# Shaping a minibinder against mannose-1-phosphate guanyltransferase

A phenylalanine in a loop of bacterial mannose-1-phosphate guanyltransferase marked the site chosen for an 81-residue minibinder. Around it lay prolines and other nonpolar side chains, bordered by threonines and charged residues. All structures and outcomes described here were computed predictions, and none was tested by experiment.

Target sequence: MQAIILAGGKGTRLKPFTTNFPKPLVPVDDTPILEIVLRQLKYYGFTEIILAVNHLAEIIMAFFGHGEKLGMNITYSLEDQPLGTAGPLSLIQNLHENFLVMNGDTLTTINYKQLFDYHVQQHNDVTISVYKKEVKIDLGVLETEGPRFQRYIEKPTYYFEVSMGIYVFHKEMIQNIPLGAYMDMPDLISKLHCLNKQVRCFRGEYYWLDIGRIEDYEKATDLFQERREQFLPSPVS

Starting binder sequence: SMSDEEERERLRELREEYREEVEEAEREGGEGDDHIRENLEILLDLIDEFADDPRFWRWLLRILEPILAVVRERRRRRRRR

This is the structural model for those sequences.
Amino acid sequence: MQAIILAGGKGTRLKPFTTNFPKPLVPVDDTPILEIVLRQLKYYGFTEIILAVNHLAEIIMAFFGHGEKLGMNITYSLEDQPLGTAGPLSLIQNLHENFLVMNGDTLTTINYKQLFDYHVQQHNDVTISVYKKEVKIDLGVLETEGPRFQRYIEKPTYYFEVSMGIYVFHKEMIQNIPLGAYMDMPDLISKLHCLNKQVRCFRGEYYWLDIGRIEDYEKATDLFQERREQFLPSPVS
Amino acid sequence: SMSDEEERERLRELREEYREEVEEAEREGGEGDDHIRENLEILLDLIDEFADDPRFWRWLLRILEPILAVVRERRRRRRRR
Repeated sequence: MQAIILAGGKGTRLKPFTTNFPKPLVPVDDTPILEIVLRQLKYYGFTEIILAVNHLAEIIMAFFGHGEKLGMNITYSLEDQPLGTAGPLSLIQNLHENFLVMNGDTLTTINYKQLFDYHVQQHNDVTISVYKKEVKIDLGVLETEGPRFQRYIEKPTYYFEVSMGIYVFHKEMIQNIPLGAYMDMPDLISKLHCLNKQVRCFRGEYYWLDIGRIEDYEKATDLFQERREQFLPSPVS
Repeated sequence: SMSDEEERERLRELREEYREEVEEAEREGGEGDDHIRENLEILLDLIDEFADDPRFWRWLLRILEPILAVVRERRRRRRRR
């Protein structure tokens, strides 16, 4: 199975790292987040990896090489300007019929094999991985009708289905990205939906953690340490 | 244990080795080396900021050694041609 990992772009949001440091090398515990992702992908049978990188990614390339230490085949697609979250796919040669696309800084316990098999078995053109996100408003929320008070909702919890930034594509969908053009994934997905392509959602029970904020980073590190086997399962005991 | 103290000393040594690689990249100067020098300087900044941070110094050592080895091997190959 083939996976495309988006490892280019802006610097990290996580203080105390500088804005130019590659986010995929930010540690969870003492391990680069991209290394965790690659080990997960290998476990689930993704052995052909393409890293989409920019000129700031020479550190990534020096660290991962061609994937020999991980028992993977890693190749690189270099972009010389920002192309968004979908645009880099237009530069990639030798796409498999179906392939995974994801960011290189994702901490999750999703089963990538089940995701990929769902996509193929359902004959989807695109499959979007979905997370049920809890949002707590630590305030009194008001319902109004114009200027009139209607209801007071104290500290409500809301739930939203959000994109995890993890997708499976049929390769023909990439024809909808102009070569070398800037395009973000929401725009591509919306375009494909308007073209009546089979765009479906994959749901499940898994962790998905944002490492972009310091307080969330420590929570993610603690959870990774506690649930290490769920993040990095062993193939044989 | 003694291995932690030795690893932290290695990290201090790596700071000087990375500084030398930045200087070497500057001496080789030219359009092709601007990105490598900038990336090495980012790693120096990380060492300066985090070498004494108990959350990050093991991770720094883990990433710095392999990257330095690749940078040096690539330089050796260019010079032997």

That phenylalanine, target F21, initially met L46 from the binder's second helix and W59 and I63 from its third. Helix 2 also ran past target N20, E58 and I59, while helix 3 stretched from target P16 and F17 to A62 and F63. Every mutation below was made in the binder, and each variant was built from and compared with the baseline, meaning the best design up to that point.

## 1. I63->Y + I67->R

The helix 3 mutations I63->Y + I67->R were predicted to diminish binding greatly. The isoleucines had covered target F21, A62 and F63, whereas the variant could not be placed reliably. A bulky ring and a positive charge may both have been awkward on this nonpolar patch, though their effects could not be separated. The starting design remained the baseline.

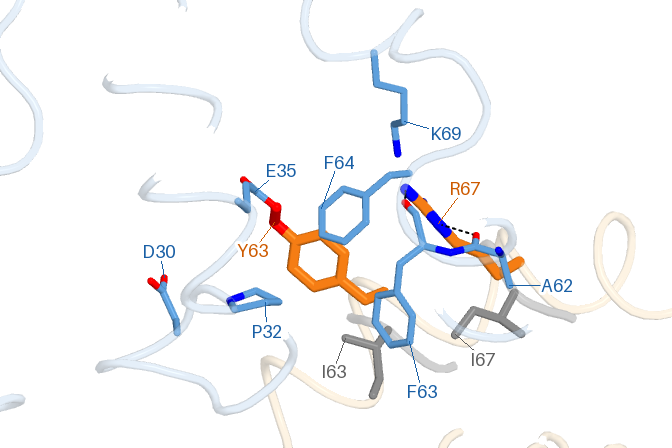
I63->Y + I67->R near target P32, A62 and F63, with old side chains in gray, new ones in orange and target residues in blue. Here and below, any dashes link polar atoms that lie close in one sampled model; the text follows the consensus of the predictions, so the two can differ.

## 2. H35->R + R58->K

With H35->R + R58->K, the modelled interaction got stronger. On helix 2, H35 had rested against target E58, and arginine kept that contact while adding a salt bridge. On helix 3, R58 had lacked a steady partner, and lysine only grazed target D30. The new charge pair seemed the likelier source of the gain. Both mutations were carried forward.

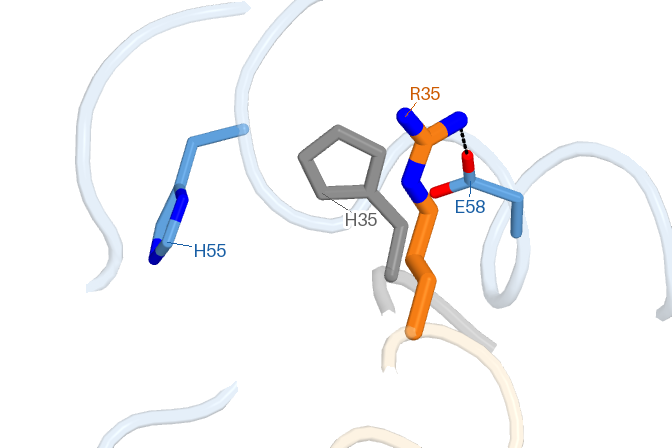
H35->R beside target H55 and E58.

## 3. R62->Y + V70->A

The variant R62->Y + V70->A, both on helix 3, outperformed the baseline in silico. Binder R62 had made a hydrogen bond to target T31 and a salt bridge to E35, but sat near the positive charge of target R39. Tyrosine lay against target P32, E35 and F63 and hydrogen-bonded to E35 and K69, plausibly replacing repulsion with useful packing. Alanine preserved the valine's contact with target A62. Both mutations joined the baseline.

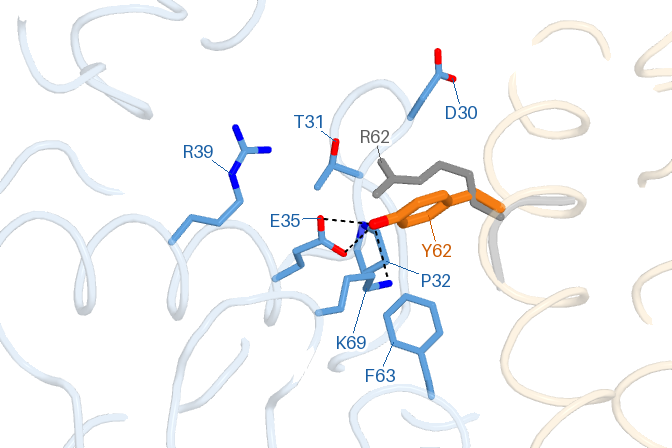
R62->Y among target T31, P32, E35, R39, F63 and K69.

## 4. P66->T + A70->L

The predicted effect of P66->T + A70->L was strongly negative. These helix 3 positions had touched target F63 and A62, respectively, and no dependable binding arrangement emerged once they changed. Leucine may have needed more room than was available, or losing proline may have altered the helix's local shape. Neither mutation was kept.

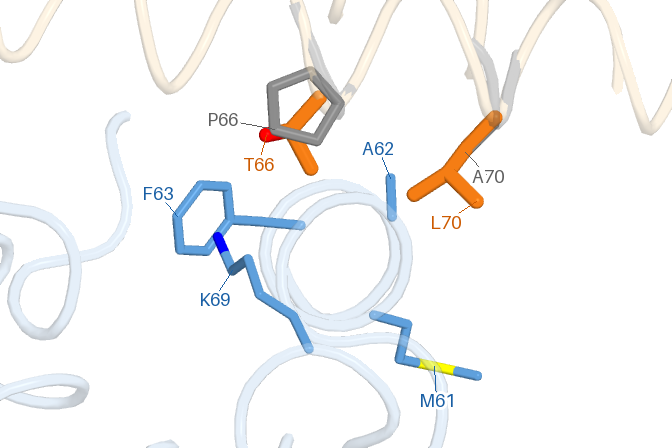
P66->T + A70->L laid onto the earlier design's pose, near target A62 and F63.

## 5. F56->L + I67->W

Combining F56->L + I67->W on helix 3 gave a variant that ranked far worse. Binder F56 had nestled against target P16, F17 and P27, and I67 against target A62 and F63. The variant's placement was too uncertain to assign new contacts. Losing a ring beside the prolines and crowding position 67 were both plausible causes, and the baseline stood.

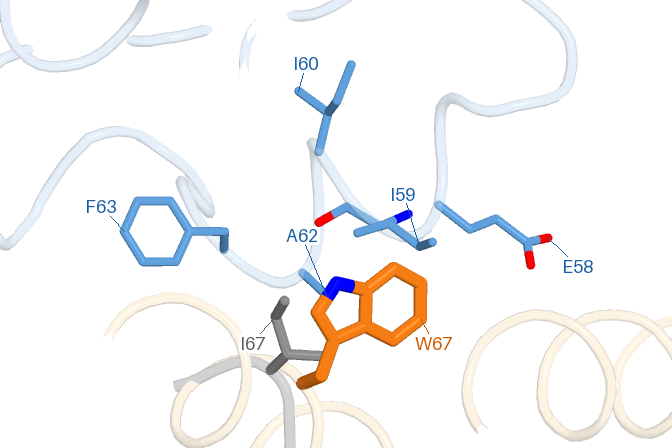
I67->W superimposed on the earlier design's pose, beside target I59, A62 and F63.

## 6. K58->H + I63->V

Predicted binding was essentially unchanged by K58->H + I63->V, again on helix 3. Histidine made fuller contact with target D30 than lysine had, while the shorter valine held target F63 but lost F21. Elsewhere, binder L43, L46 and E49 picked up target F21, T19 and F17, respectively. Gains and losses may have cancelled, and the mutations were not adopted.

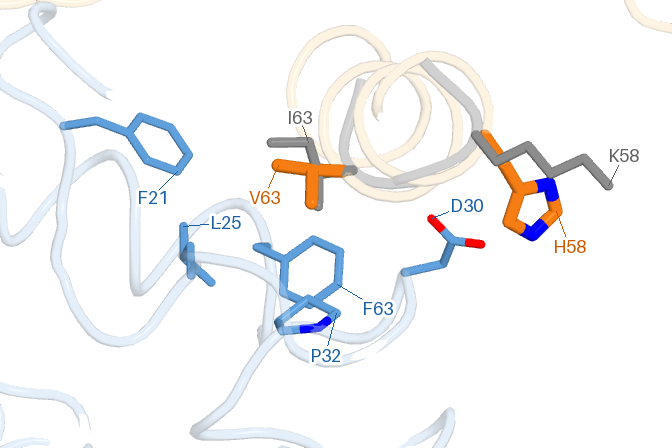
K58->H + I63->V with target F21, D30, P32 and F63.

## 7. W59->M + P66->F

The modelled interaction became much weaker with W59->M + P66->F. Binder W59 had spread its ring across target F17, F21, P27, D30 and P32 and hydrogen-bonded to the backbone of target L25, while P66 had met target F63. The variant found no convincing position and was dropped. Methionine lacks tryptophan's broad face and ring NH, a likely cost, although the larger residue at 66 could also have contributed.

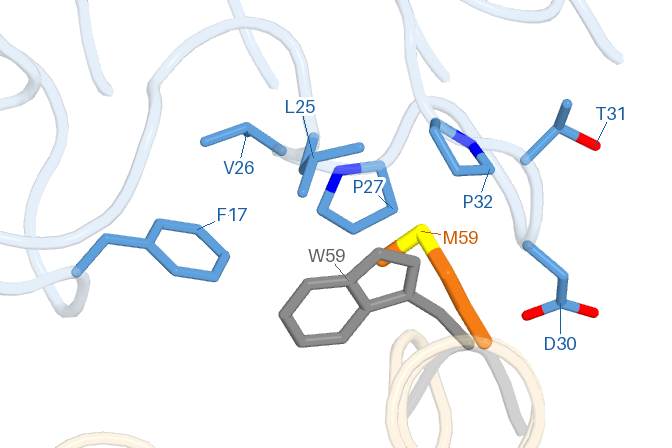
W59->M laid onto the earlier design's pose, among target F17, L25, P27, D30 and P32.

## 8. I42->Y + W59->R

I42->Y + W59->R underperformed badly in silico. On helix 2, tyrosine exchanged the isoleucine's packing against target N20 for a hydrogen bond to its backbone and contacts with target P22 and I59. Arginine formed a salt bridge with target D29 but gave up F17, F21, P32 and the L25 hydrogen bond. The binder shifted, and its F50 and F56 left target P16. The new polar contacts apparently could not replace the lost aromatic packing, and the baseline was retained.

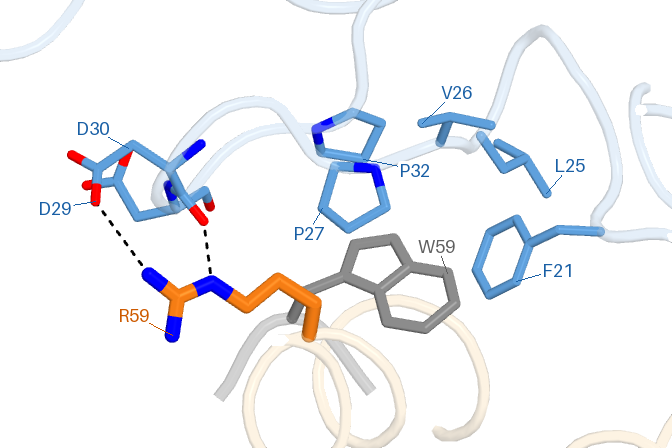
W59->R near target F21, L25, P27, D29 and D30.

## 9. I42->L + Y62->A

A large loss of binding was predicted for I42->L + Y62->A. Leucine only brushed target T19, N20, L56 and I59, where isoleucine had sat against N20. Alanine lost the tyrosine's hydrogen bonds and packing, leaving a faint touch on target F63. The binder moved, and its W59 lost target F17. This suggested that Y62 helped to seat helix 3, although it was not changed alone. The variant was set aside.

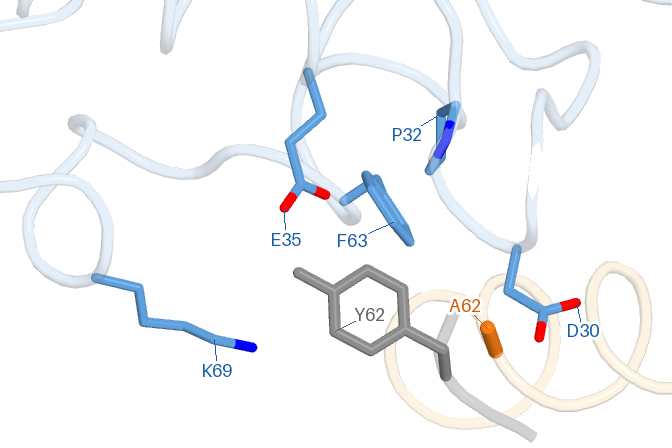
Y62->A facing target P32, E35, F63 and K69.

## 10. L46->K + P66->V

The variant L46->K + P66->V ranked far below the baseline and was discarded. Lysine on helix 2 still met target F21, and valine on helix 3 still met target F63, so the contacts did not explain the result. Burying a charge beside a phenylalanine, or reshaping the helix by removing proline, were possible costs.

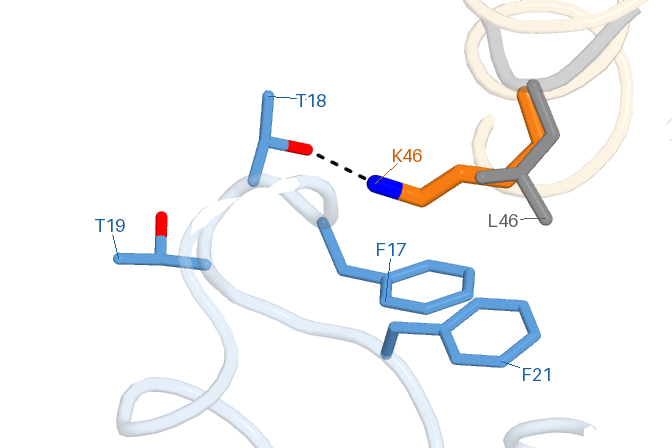
L46->K beside target F17, T18, T19 and F21.

## 11. W59->M + Y62->W

W59->M + Y62->W had a sharply negative predicted effect. Of the original tryptophan's partners, methionine kept only target F21. The new tryptophan at 62 skimmed target D30 and T31 without reproducing the tyrosine's contacts. As the binder shifted, its F56, I63 and I67 lost target P27, F63 and A62, respectively. A tryptophan one turn along the helix seemed no substitute for one at 59, and the baseline stayed.

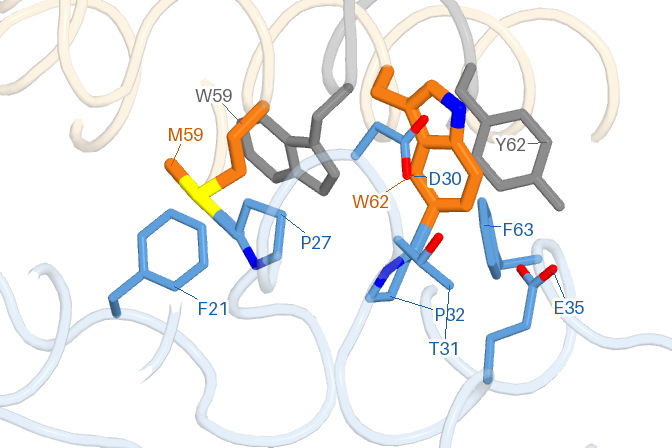
W59->M + Y62->W with target F21, P27, D30, T31, E35 and F63.

## 12. N39->A + I42->A

On helix 2, N39->A + I42->A was predicted to boost binding. Position 39 lost a hydrogen bond to target E58 but stayed against I59, and position 42 switched from target N20 to L56. Binder I36 gained contact with target E58, while binder E49 gained packing against target F17 and a hydrogen bond to the T18 backbone. Smaller side chains may have let the helix settle more favorably along its length. Both alanines were carried forward.

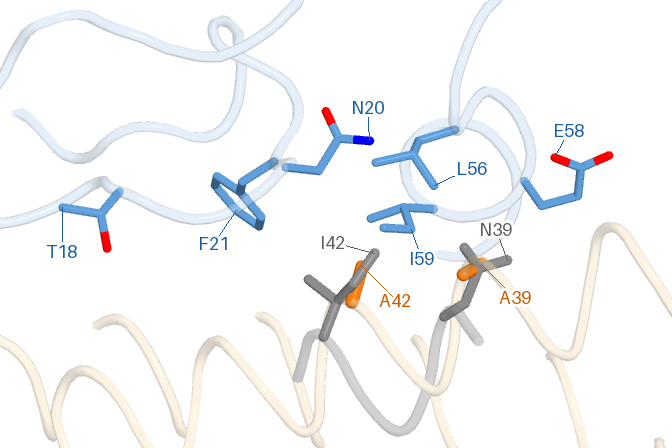
N39->A + I42->A near target N20, L56, E58 and I59.

## 13. I36->F + E49->W

The modelled interaction weakened with I36->F + E49->W, both on helix 2. Binder E49 had hydrogen-bonded along target F17, T18 and T19, whereas tryptophan lay against target K15 and P16. Phenylalanine kept the isoleucine's contact with target E58, but neighboring binder R35 lost its salt bridge there. Either polar loss could have accounted for the decline, and neither mutation was retained.

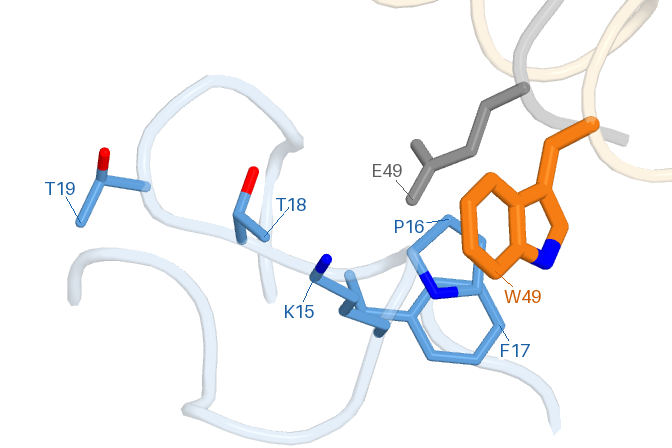
E49->W along the target loop from K15 to T19.

## 14. D45->T + L46->V

D45->T + L46->V ranked about level with the baseline, which stayed in place. Threonine lost the aspartate's contact with target T19, valine maintained the leucine's contact with target F21, and binder E49 no longer leaned on target F17. The contact at 45 therefore appeared dispensable, and position 46 seemed to accept a smaller nonpolar residue.

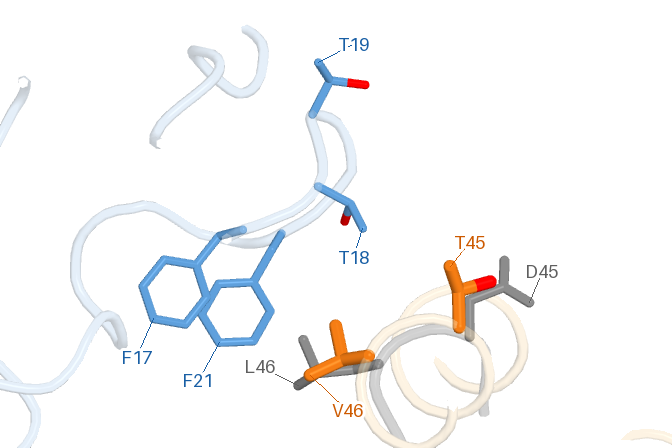
D45->T + L46->V beside target F17, T19 and F21.

## 15. R35->A + E49->N

The pair R35->A + E49->N underperformed in silico and was not kept. Neither new residue held a lasting contact, so the salt bridge to target E58 and the hydrogen bonds to target F17, T18 and T19 disappeared. Binder A42 and F50 also lost target L56 and F17, respectively. Asparagine was probably too short to reach the loop, though its cost could not be separated from that of removing arginine.

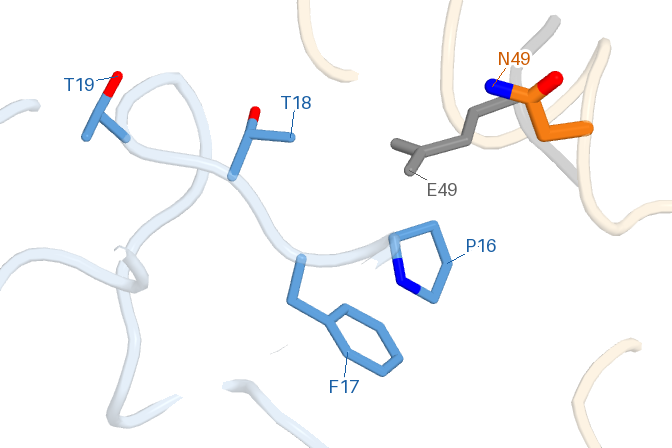
E49->N opposite target P16, F17, T18 and T19.

## 16. E49->Q + F56->Y

The predicted effect of E49->Q + F56->Y was neutral. Like glutamate, glutamine hydrogen-bonded to target T18 and T19, and it also reached the backbone of target P16. Tyrosine kept the phenylalanine's contacts with target P16, F17 and P27. Reach and hydrogen bonding thus seemed to matter more than charge at position 49. The baseline was left as it was.

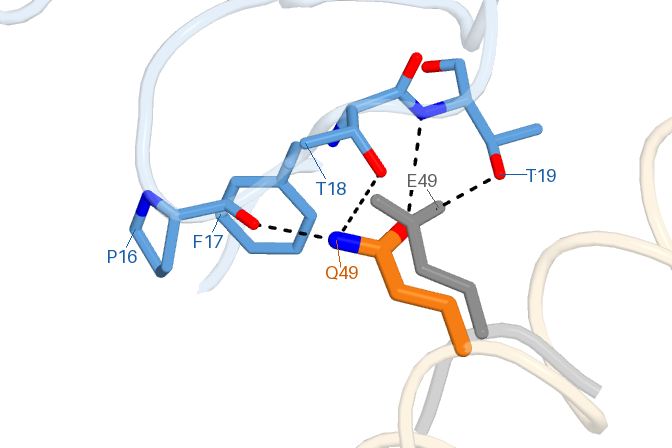
E49->Q next to target P16, F17, T18 and T19.

## The final design

The best design overall was variant 12, which carried H35->R + N39->A + I42->A + R58->K + R62->Y + V70->A. It ranked far better than the starting design, and its interface was predicted with confidence.

Final binder sequence: SMSDEEERERLRELREEYREEVEEAEREGGEGDDRIREALEALLDLIDEFADDPRFWKWLLYILEPILAAVRERRRRRRRR

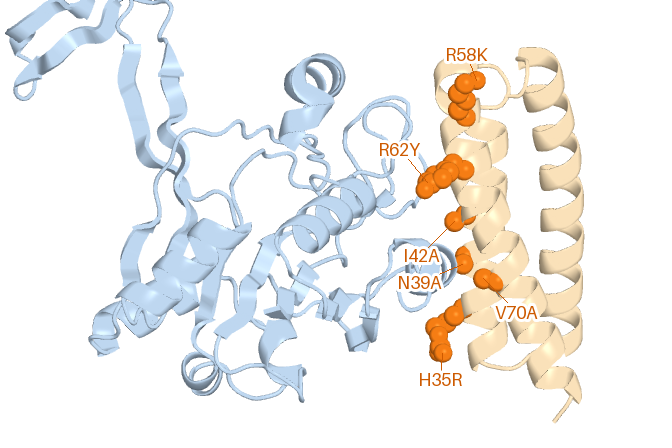
The whole final complex, with the target in pale blue, the binder in pale orange and side chains that differ from the start as orange spheres.

## What the target wanted from a binder

On helix 3, the predictions favored aromatic residues: tryptophan at 59 to span target F17, F21, P27 and P32 and bond to the L25 backbone, tyrosine at 62 to meet target E35 and F63, and phenylalanine or tyrosine at 56. Around target F21, A62 and F63 they favored modest nonpolar side chains, with leucine or valine at binder position 46, isoleucine or valine at 63, proline at 66, isoleucine at 67 and alanine at 70.

On helix 2, they favored alanines at 39 and 42 between longer polar residues: arginine at 35 to pair with target E58, and glutamate or glutamine at 49 to hydrogen-bond with target T18 and T19.

The predictions disfavored variants that replaced binder W59, Y62 or P66, put charge or extra bulk against the nonpolar patch, or broke the polar contacts at 35 and 49. Because the mutations came in pairs, each preference for a single position remained an inference.